# Editing a nanobody against a Streptococcus ABC transporter ATP binding protein

Target sequence: MVVLGGQDLIGRSYISLSQGEKQLLLIARSLMEKPELLILDEATSGLDLFARERLLDQIGKITQMNQAPTILYVTHHVEEITAAMDHVLLLKEGQIIAQGPKKEIFQKEVMDRFYPQPVELIELGEDRYFIKVEVRSS

Starting nanobody binder, numbered sequentially: EVQLQASGGGLVQAGGSLRLSCAASRSIPGFLMMGWYRQAPGKQRELVASILLDDGTEYPDSVKGRFAISRDNAENTVYLQMNSLKPEDTAVYYCNTFDSDLEEFWGQGTQVTVSS

A model of the two together, with the target as the first chain:
């Protein structure tokens, strides 16, 4: 058997998976059941920036599969919502604050209703967004 | 491009055993997981065994204890050992894999027929 890390003749004889690779294995296992709905709940938790972005790219490829499942991606981080994700539902304390096409939801007035304090919504281009907490100074 | 070749099917008496093979055209560790599915006439295709890159295995209750999946990376091959076969195990068996880009590849089916 040739495993990840098994060809390193110094110090490694068994598979050693990064946290991102572990997440990919869990996703692949779910896909083997051929689901109509795939729920990904905090799938990037514990990943550094580069591992997170790599995993998000790989998740986006699922939408291009033949007979792809519907994906429900659950996250606390607006910056994880990639171009592959086109509808957003904002949920706060069990209530829907807003739902709809991503561009209609990512507006400052909607974000200010959703977050506990004022925020700056920054569009990064290519259908990605970032949230900056406004500092109360003047 | 990945090519999968499934083989080892045939006719066997109930209670007998068969070993299916799924040979890959490139190294097995390049895949996140391998799986065996079966499809009986008029039925939906169902998963019967899977093996992950970390050698974790899963089986549905209908075959647990009777089927065993394993792999041989030196031969780029995944095996399905089927013991205590029953007539309801009669189906076409398929292997598949997902690579690290979540791309799915399927092998051609191999027929397993279990006579009573």
């Amino acid at each position: 058997m040739v495993v990840l890390g098994g060809q390193d003749l110094i110090g490694r004889s068994y598979i050693s998976l990064s946290q991102g690779e572990k997440q990919l294995l869990l996703i692949a296992r779910s896909l083997m059941e051929k689901p109509e709905l795939l729920i990904l709940d905090e799938a990037t938790s514990g990943l550094d920036l580069f591992a997170r972005e790599r995993l998000l790219d790989q998740i986006g490829k699922i939408t291009q599969m033949n007979q792809a499942p519907t994906i429900l991606y659950v996250t606390h981080h607006v910056e994880e919502i990639t171009a592959a994700m086109d509808h957003v539902l904002l949920l706060k304390e069990g209530q829907i604050i807003a739902q709809g096409p991503k561009k209609e939801i990512f507006q400052k007035e909607v974000m200010d209703r959703f977050y506990p304090q004022p925020v700056e919504l920054i569009e990064l281009g290519e259908d990605r967004y970032f949230i900056k907490v406004e500092v109360r100074s003047s | 491009e990945v090519q999968l070749q499934a083989s080892g099917g045939g006719l066997v008496q109930a209670g007998g055993s068969l070993r299916l093979s799924c040979a890959a055209s490139r190294s097995i560790p390049g895949f996140l997981m391998m799986g065996w599915y079966r499809q009986a006439p008029g039925k939906q295709r169902e998963l019967v065994a899977s093996i992950l890159l970390d050698d974790g295995t899963e089986y549905p209750d209908s075959v647990k204890g009777r089927f065993a999946i394993s792999r041989d990376n030196a031969e780029n091959t995944v095996y399905l050992q089927m013991n205590s076969l029953k007539p309801e195990d009669t189906a076409v068996y398929y292997c598949n894999t997902f690579d690290s880009d979540l791309e799915e590849f399927w092998g051609q089916g191999t027929q397993v027929t279990v006579s009573s």

All structures and binding outcomes here are computed, not measured.

## Asp54→Asn and Phe98→Ser

Does this variant bind more poorly than the starting design?

Result: Yes, predicted binding is weaker. The binder's Phe98 in CDR3 originally rests against target Leu31, Met32 and Met65, while Asp54 in CDR2 has no stable partner. Losing the ring is a plausible cause, but the variant cannot be placed reliably.

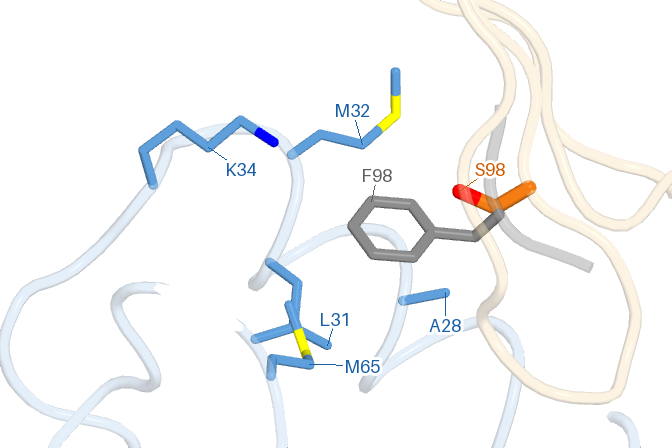
Phe98→Ser near target Leu31, Met32 and Met65, with the old side chain gray, the new orange and target residues blue. The close-ups each come from a single predicted structure, whose polar contacts are dashed; the text goes by what most predictions agree on, which may be fewer bonds.

## Met33→Phe and Leu52→Ile

Would these edits compromise the binder's hold?

Result: Yes, the modelled hold loosens. Binder Met33 in CDR1 originally meets target Ala28, Arg29 and Met32, and Leu52 in CDR2 meets Arg29. Stiffer side chains may fit this helix poorly, though the new arrangement is too uncertain to tell.

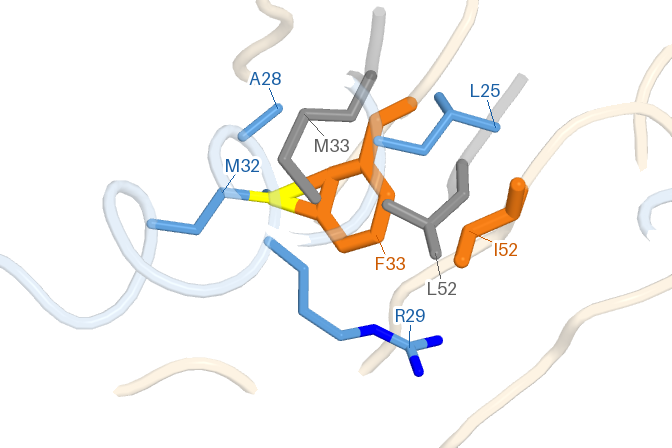
Met33→Phe and Leu52→Ile with target Ala28, Arg29 and Met32.

## Leu53→Asp and Asp55→Phe

Should this CDR2 variant be considered a downgrade?

Result: No, it is predicted to be a lateral move, and is not kept. Binder position 53 loses target Leu17, while the new Phe55 lies against target Tyr14. The binder shifts, losing a hydrogen bond to target Gln58 and a salt bridge to Lys61, which may cancel the aromatic gain.

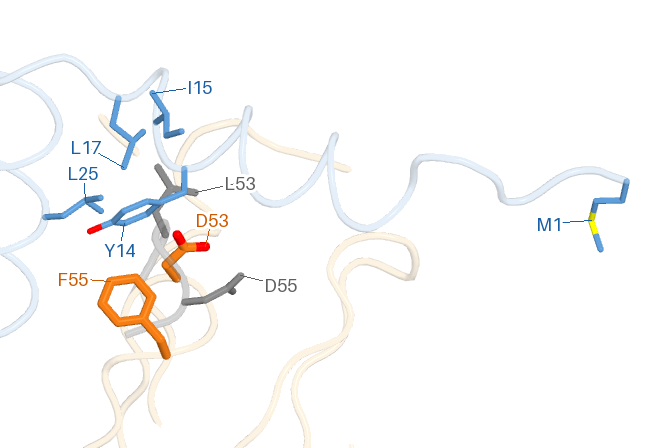
Leu53→Asp and Asp55→Phe with target Tyr14 and Leu17.

## Phe31→Leu and Leu52→Met

Do these edits do anything to binding at all?

Result: Yes, they strengthen predicted binding, and both carry forward. As the binder shifts, its Met52 keeps target Arg29 and adds Leu25, suggesting that a longer, flexible hydrophobic chain suits this helix. Binder position 31 in CDR1 makes no lasting contact either way, but its contribution cannot be separated.

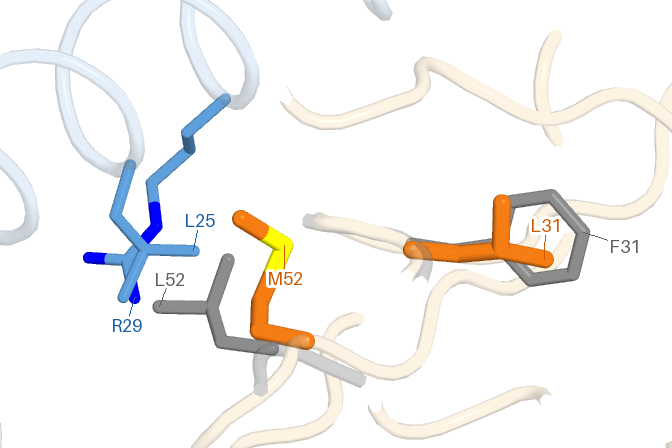
Leu52→Met and Phe31→Leu with target Leu25 and Arg29.

## Leu53→Val and Glu58→Pro

Should these CDR2 edits be avoided?

Result: Not necessarily; they are predicted to be neutral, and are left behind. Binder Val53 retains target Leu17 and Leu25 and adds Tyr14. Pro58 gives up a salt bridge with target Arg29 but also removes a negative charge near target Glu33, so gains and losses may balance.

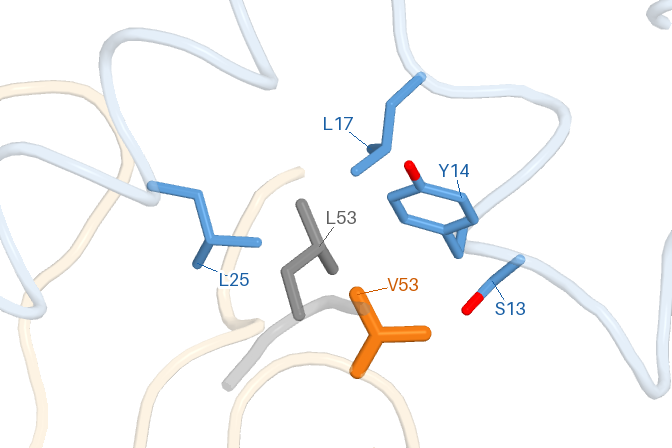
Leu53→Val with target Tyr14, Leu17 and Leu25, the old binder overlaid on the new pose.

## Met52→Leu and Phe98→Tyr

What happens when the binder carries these edits?

Result: Predicted binding deteriorates. Restoring leucine at binder position 52 loses target Leu25. Tyr98 keeps target Leu31 and hydrogen-bonds to Lys34, but loses Met32 and Met65. A hydroxyl may suit this greasy patch poorly, although either edit could be responsible.

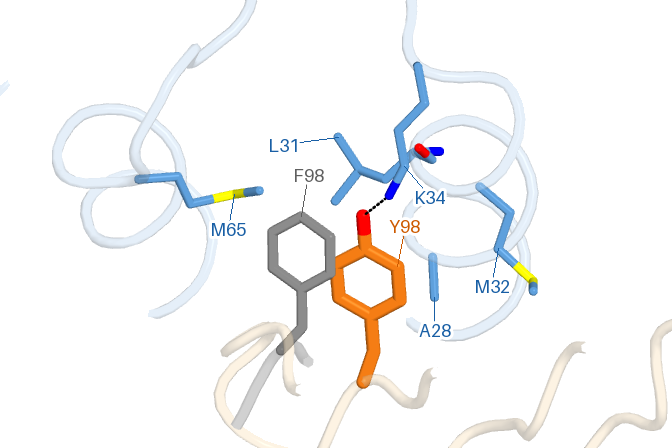
Phe98→Tyr with target Leu31, Met32, Lys34 and Met65.

## Met33→Ala and Glu58→Asp

Is it true that this variant binds more poorly than the best design so far?

Result: No, it is predicted to bind more strongly, and both edits stay. Binder Ala33 still reaches target Met32. The shorter Asp58 remains near target Glu33 and loses the Arg29 salt bridge, which binder Asp54 takes over. Binder Met52 also gains target Ala28, so the smaller side chains may let CDR2 settle against the helix.

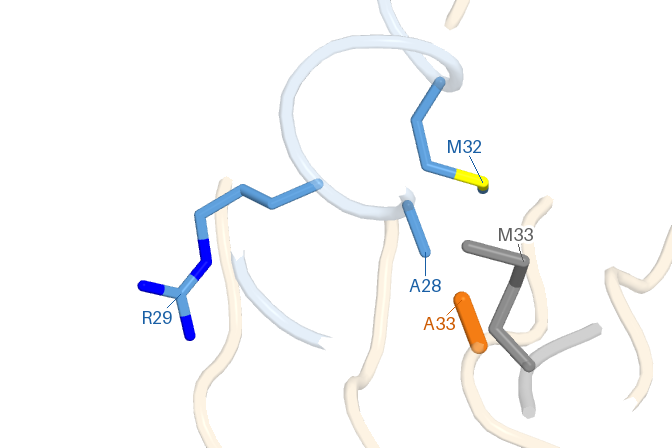
Met33→Ala with target Ala28, Arg29 and Met32.

## Asn96→Ser and Leu102→Tyr

Would these CDR3 edits loosen the binder's grip?

Result: Yes, a weaker grip is predicted. Ser96 loses the asparagine's faint contacts with target Met32 and Lys34. Tyr102 keeps the leucine's partners and adds target Leu31, but binder Asp54 loses its salt bridge to Arg29. Those losses may outweigh the added packing.

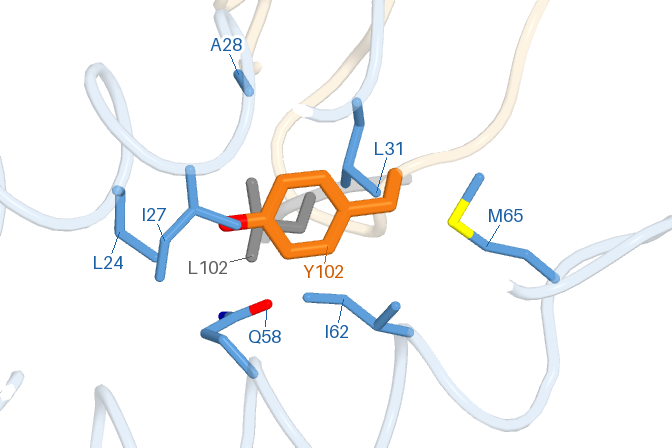
Leu102→Tyr with target Leu24, Leu31, Gln58 and Ile62.

## Ser100→Gly

Is this CDR3 edit a downgrade from the best design so far?

Result: No, computed binding is comparable, and serine stays. Gly100 loses the backbone hydrogen bond to target Gln58, and neighboring Asp101 loses its salt bridge to target Lys61. These polar links may add little, perhaps because water can replace them.

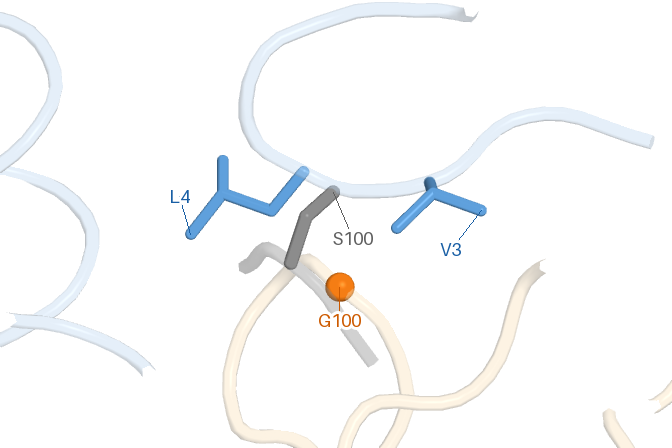
Ser100→Gly with target Val3 and Leu4.

## Gly35→Glu and Phe98→Leu

Does this pair affect binding at all?

Result: Yes, it greatly weakens predicted binding, leaving no dependable model of the complex. Binder Gly35 in CDR1 grazes target Met32, so glutamate may force bulk and charge against a nonpolar residue. Leucine may also cover target Leu31, Met32 and Met65 less well than Phe98 does.

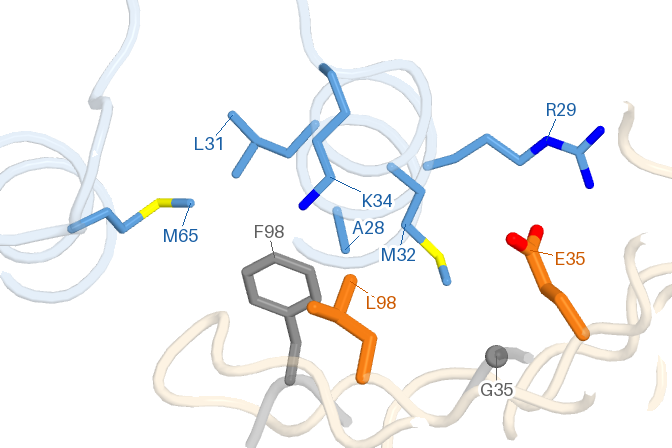
Phe98→Leu and Gly35→Glu with target Leu31, Met32 and Met65.

## Gly35→Asn

Should this edit be avoided?

Result: Yes, predicted binding drops sharply, and the binder's placement is again uncertain. Even an uncharged replacement does this by itself. Glycine's light contact with target Met32 may therefore mark a space that must stay open, though an effect on the binder's fold is also possible.

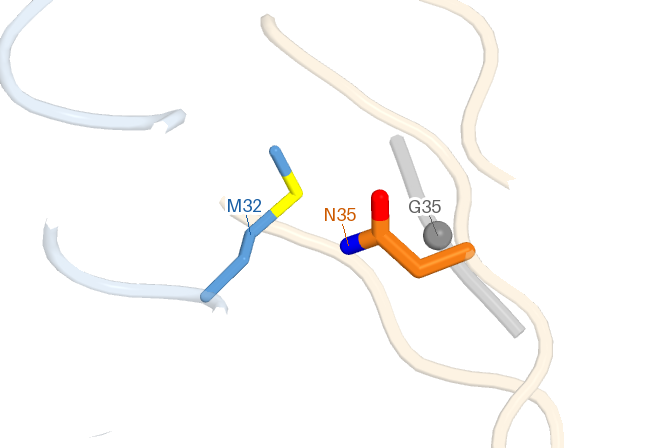
Gly35→Asn with target Met32.

## Leu32→Pro and Met34→Ile

What happens to binding with these CDR1 edits?

Result: It is expected to deteriorate. Binder Pro32 keeps target Leu24 and Ala28 but loses Leu25, while binder position 34 only brushes target Met32 before and after. Proline's shorter reach or rigid backbone may be the cause, but neither edit is tested alone.

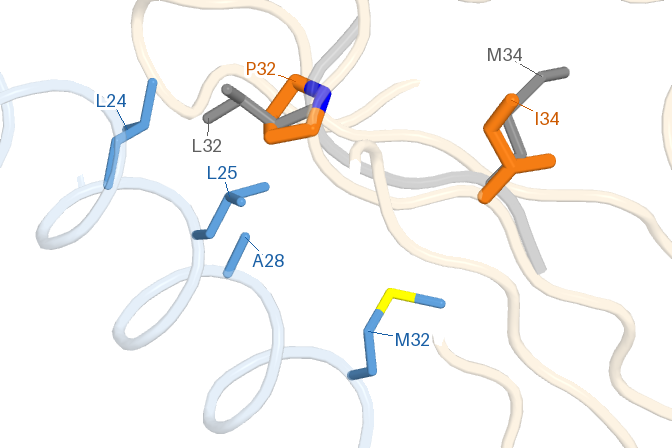
Leu32→Pro and Met34→Ile with target Leu24, Leu25, Ala28 and Met32.

## Glu104→Tyr

Does this CDR3 variant bind more poorly than the best design so far?

Result: Yes, modelled binding is weaker. Tyrosine lies against target Lys34 and Met65 and hydrogen-bonds to the Leu31 backbone, but forfeits glutamate's salt bridge with Lys34. The binder shifts, and its Asp58 replaces Asp54 as partner to target Arg29. The new contacts apparently do not repay the lost charge pairing and rearrangement.

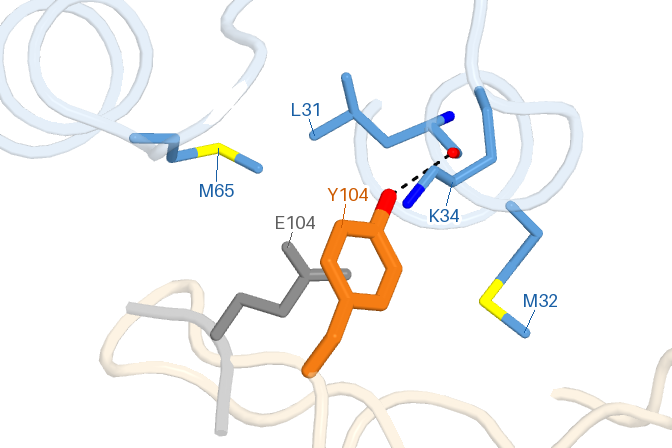
Glu104→Tyr with target Leu31, Lys34 and Met65.

## Asn96→Tyr

Would this edit compromise the hold on the target?

Result: Unlikely; the predicted hold tightens, and the edit is kept. Where asparagine only skims target Met32 and Lys34, tyrosine presses against both and hydrogen-bonds to Lys34, apparently filling spare room. Binder Ser50 also gains target Met32 and Phe98 gains Ala28, while binder Leu102 trades target Leu24, Ile27 and Ala28 for Lys61.

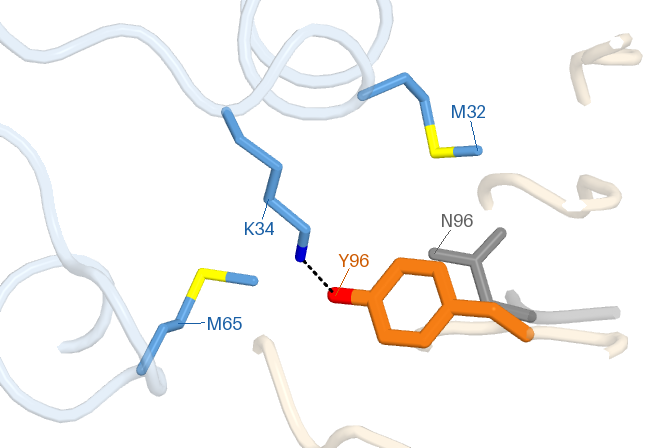
Asn96→Tyr with target Met32, Lys34 and Met65.

## Gly56→Ala and Tyr96→Phe

Should this variant count as a downgrade?

Result: Yes, a predicted downgrade. Binder Phe96 keeps target Met32 but loses both packing and hydrogen bonding with Lys34, and binder Ala33 and Ser50 lose target Met32. This suggests the hydroxyl matters, although Ala56 in CDR2, newly grazing target Arg29, may share responsibility.

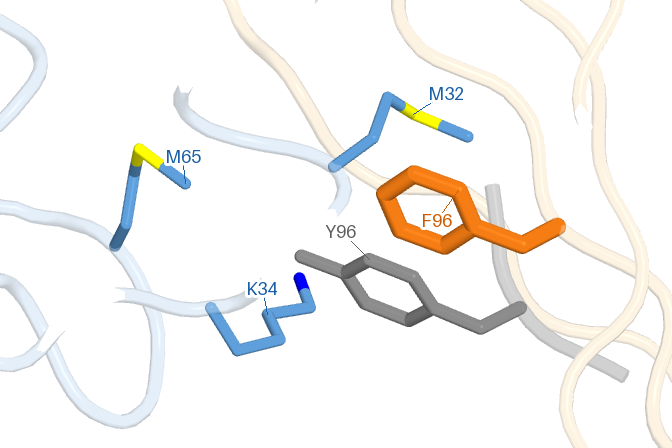
Tyr96→Phe with target Met32, Lys34 and Met65.

## What does this target want from a binder?

The best design overall carries Phe31→Leu, Met33→Ala, Leu52→Met, Glu58→Asp and Asn96→Tyr, and is predicted to bind far better than the start.

Final sequence: EVQLQASGGGLVQAGGSLRLSCAASRSIPGLLAMGWYRQAPGKQRELVASIMLDDGTDYPDSVKGRFAISRDNAENTVYLQMNSLKPEDTAVYYCYTFDSDLEEFWGQGTQVTVSS

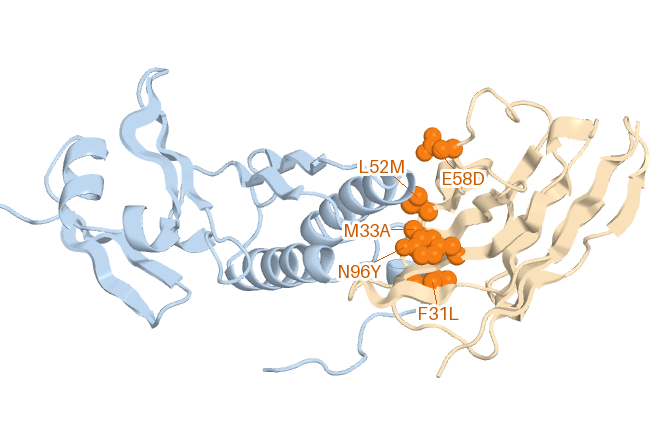
The final complex, with the target pale blue, the binder pale orange and changed side chains as orange spheres.

The predictions favor a largely hydrophobic enclosure for target Met32, including binder Ala33, Met52, Tyr96, Phe98 and framework Tyr37 and Leu47. Binder Leu32 and flexible Met52 cover target Leu25 and Ala28, while position 96 does best with a ring that can also hydrogen-bond to target Lys34. Around this core, acidic residues suit the target's positive charges: in the final model, binder Asp54 and Asp58 both pair with Arg29, and Glu104 with Lys34.

Single edits argue most clearly for keeping binder Gly35, Tyr96 and Glu104. Paired edits suggest, less firmly, avoiding proline at 32, a bulky ring at 33, and smaller or more polar replacements for Phe98.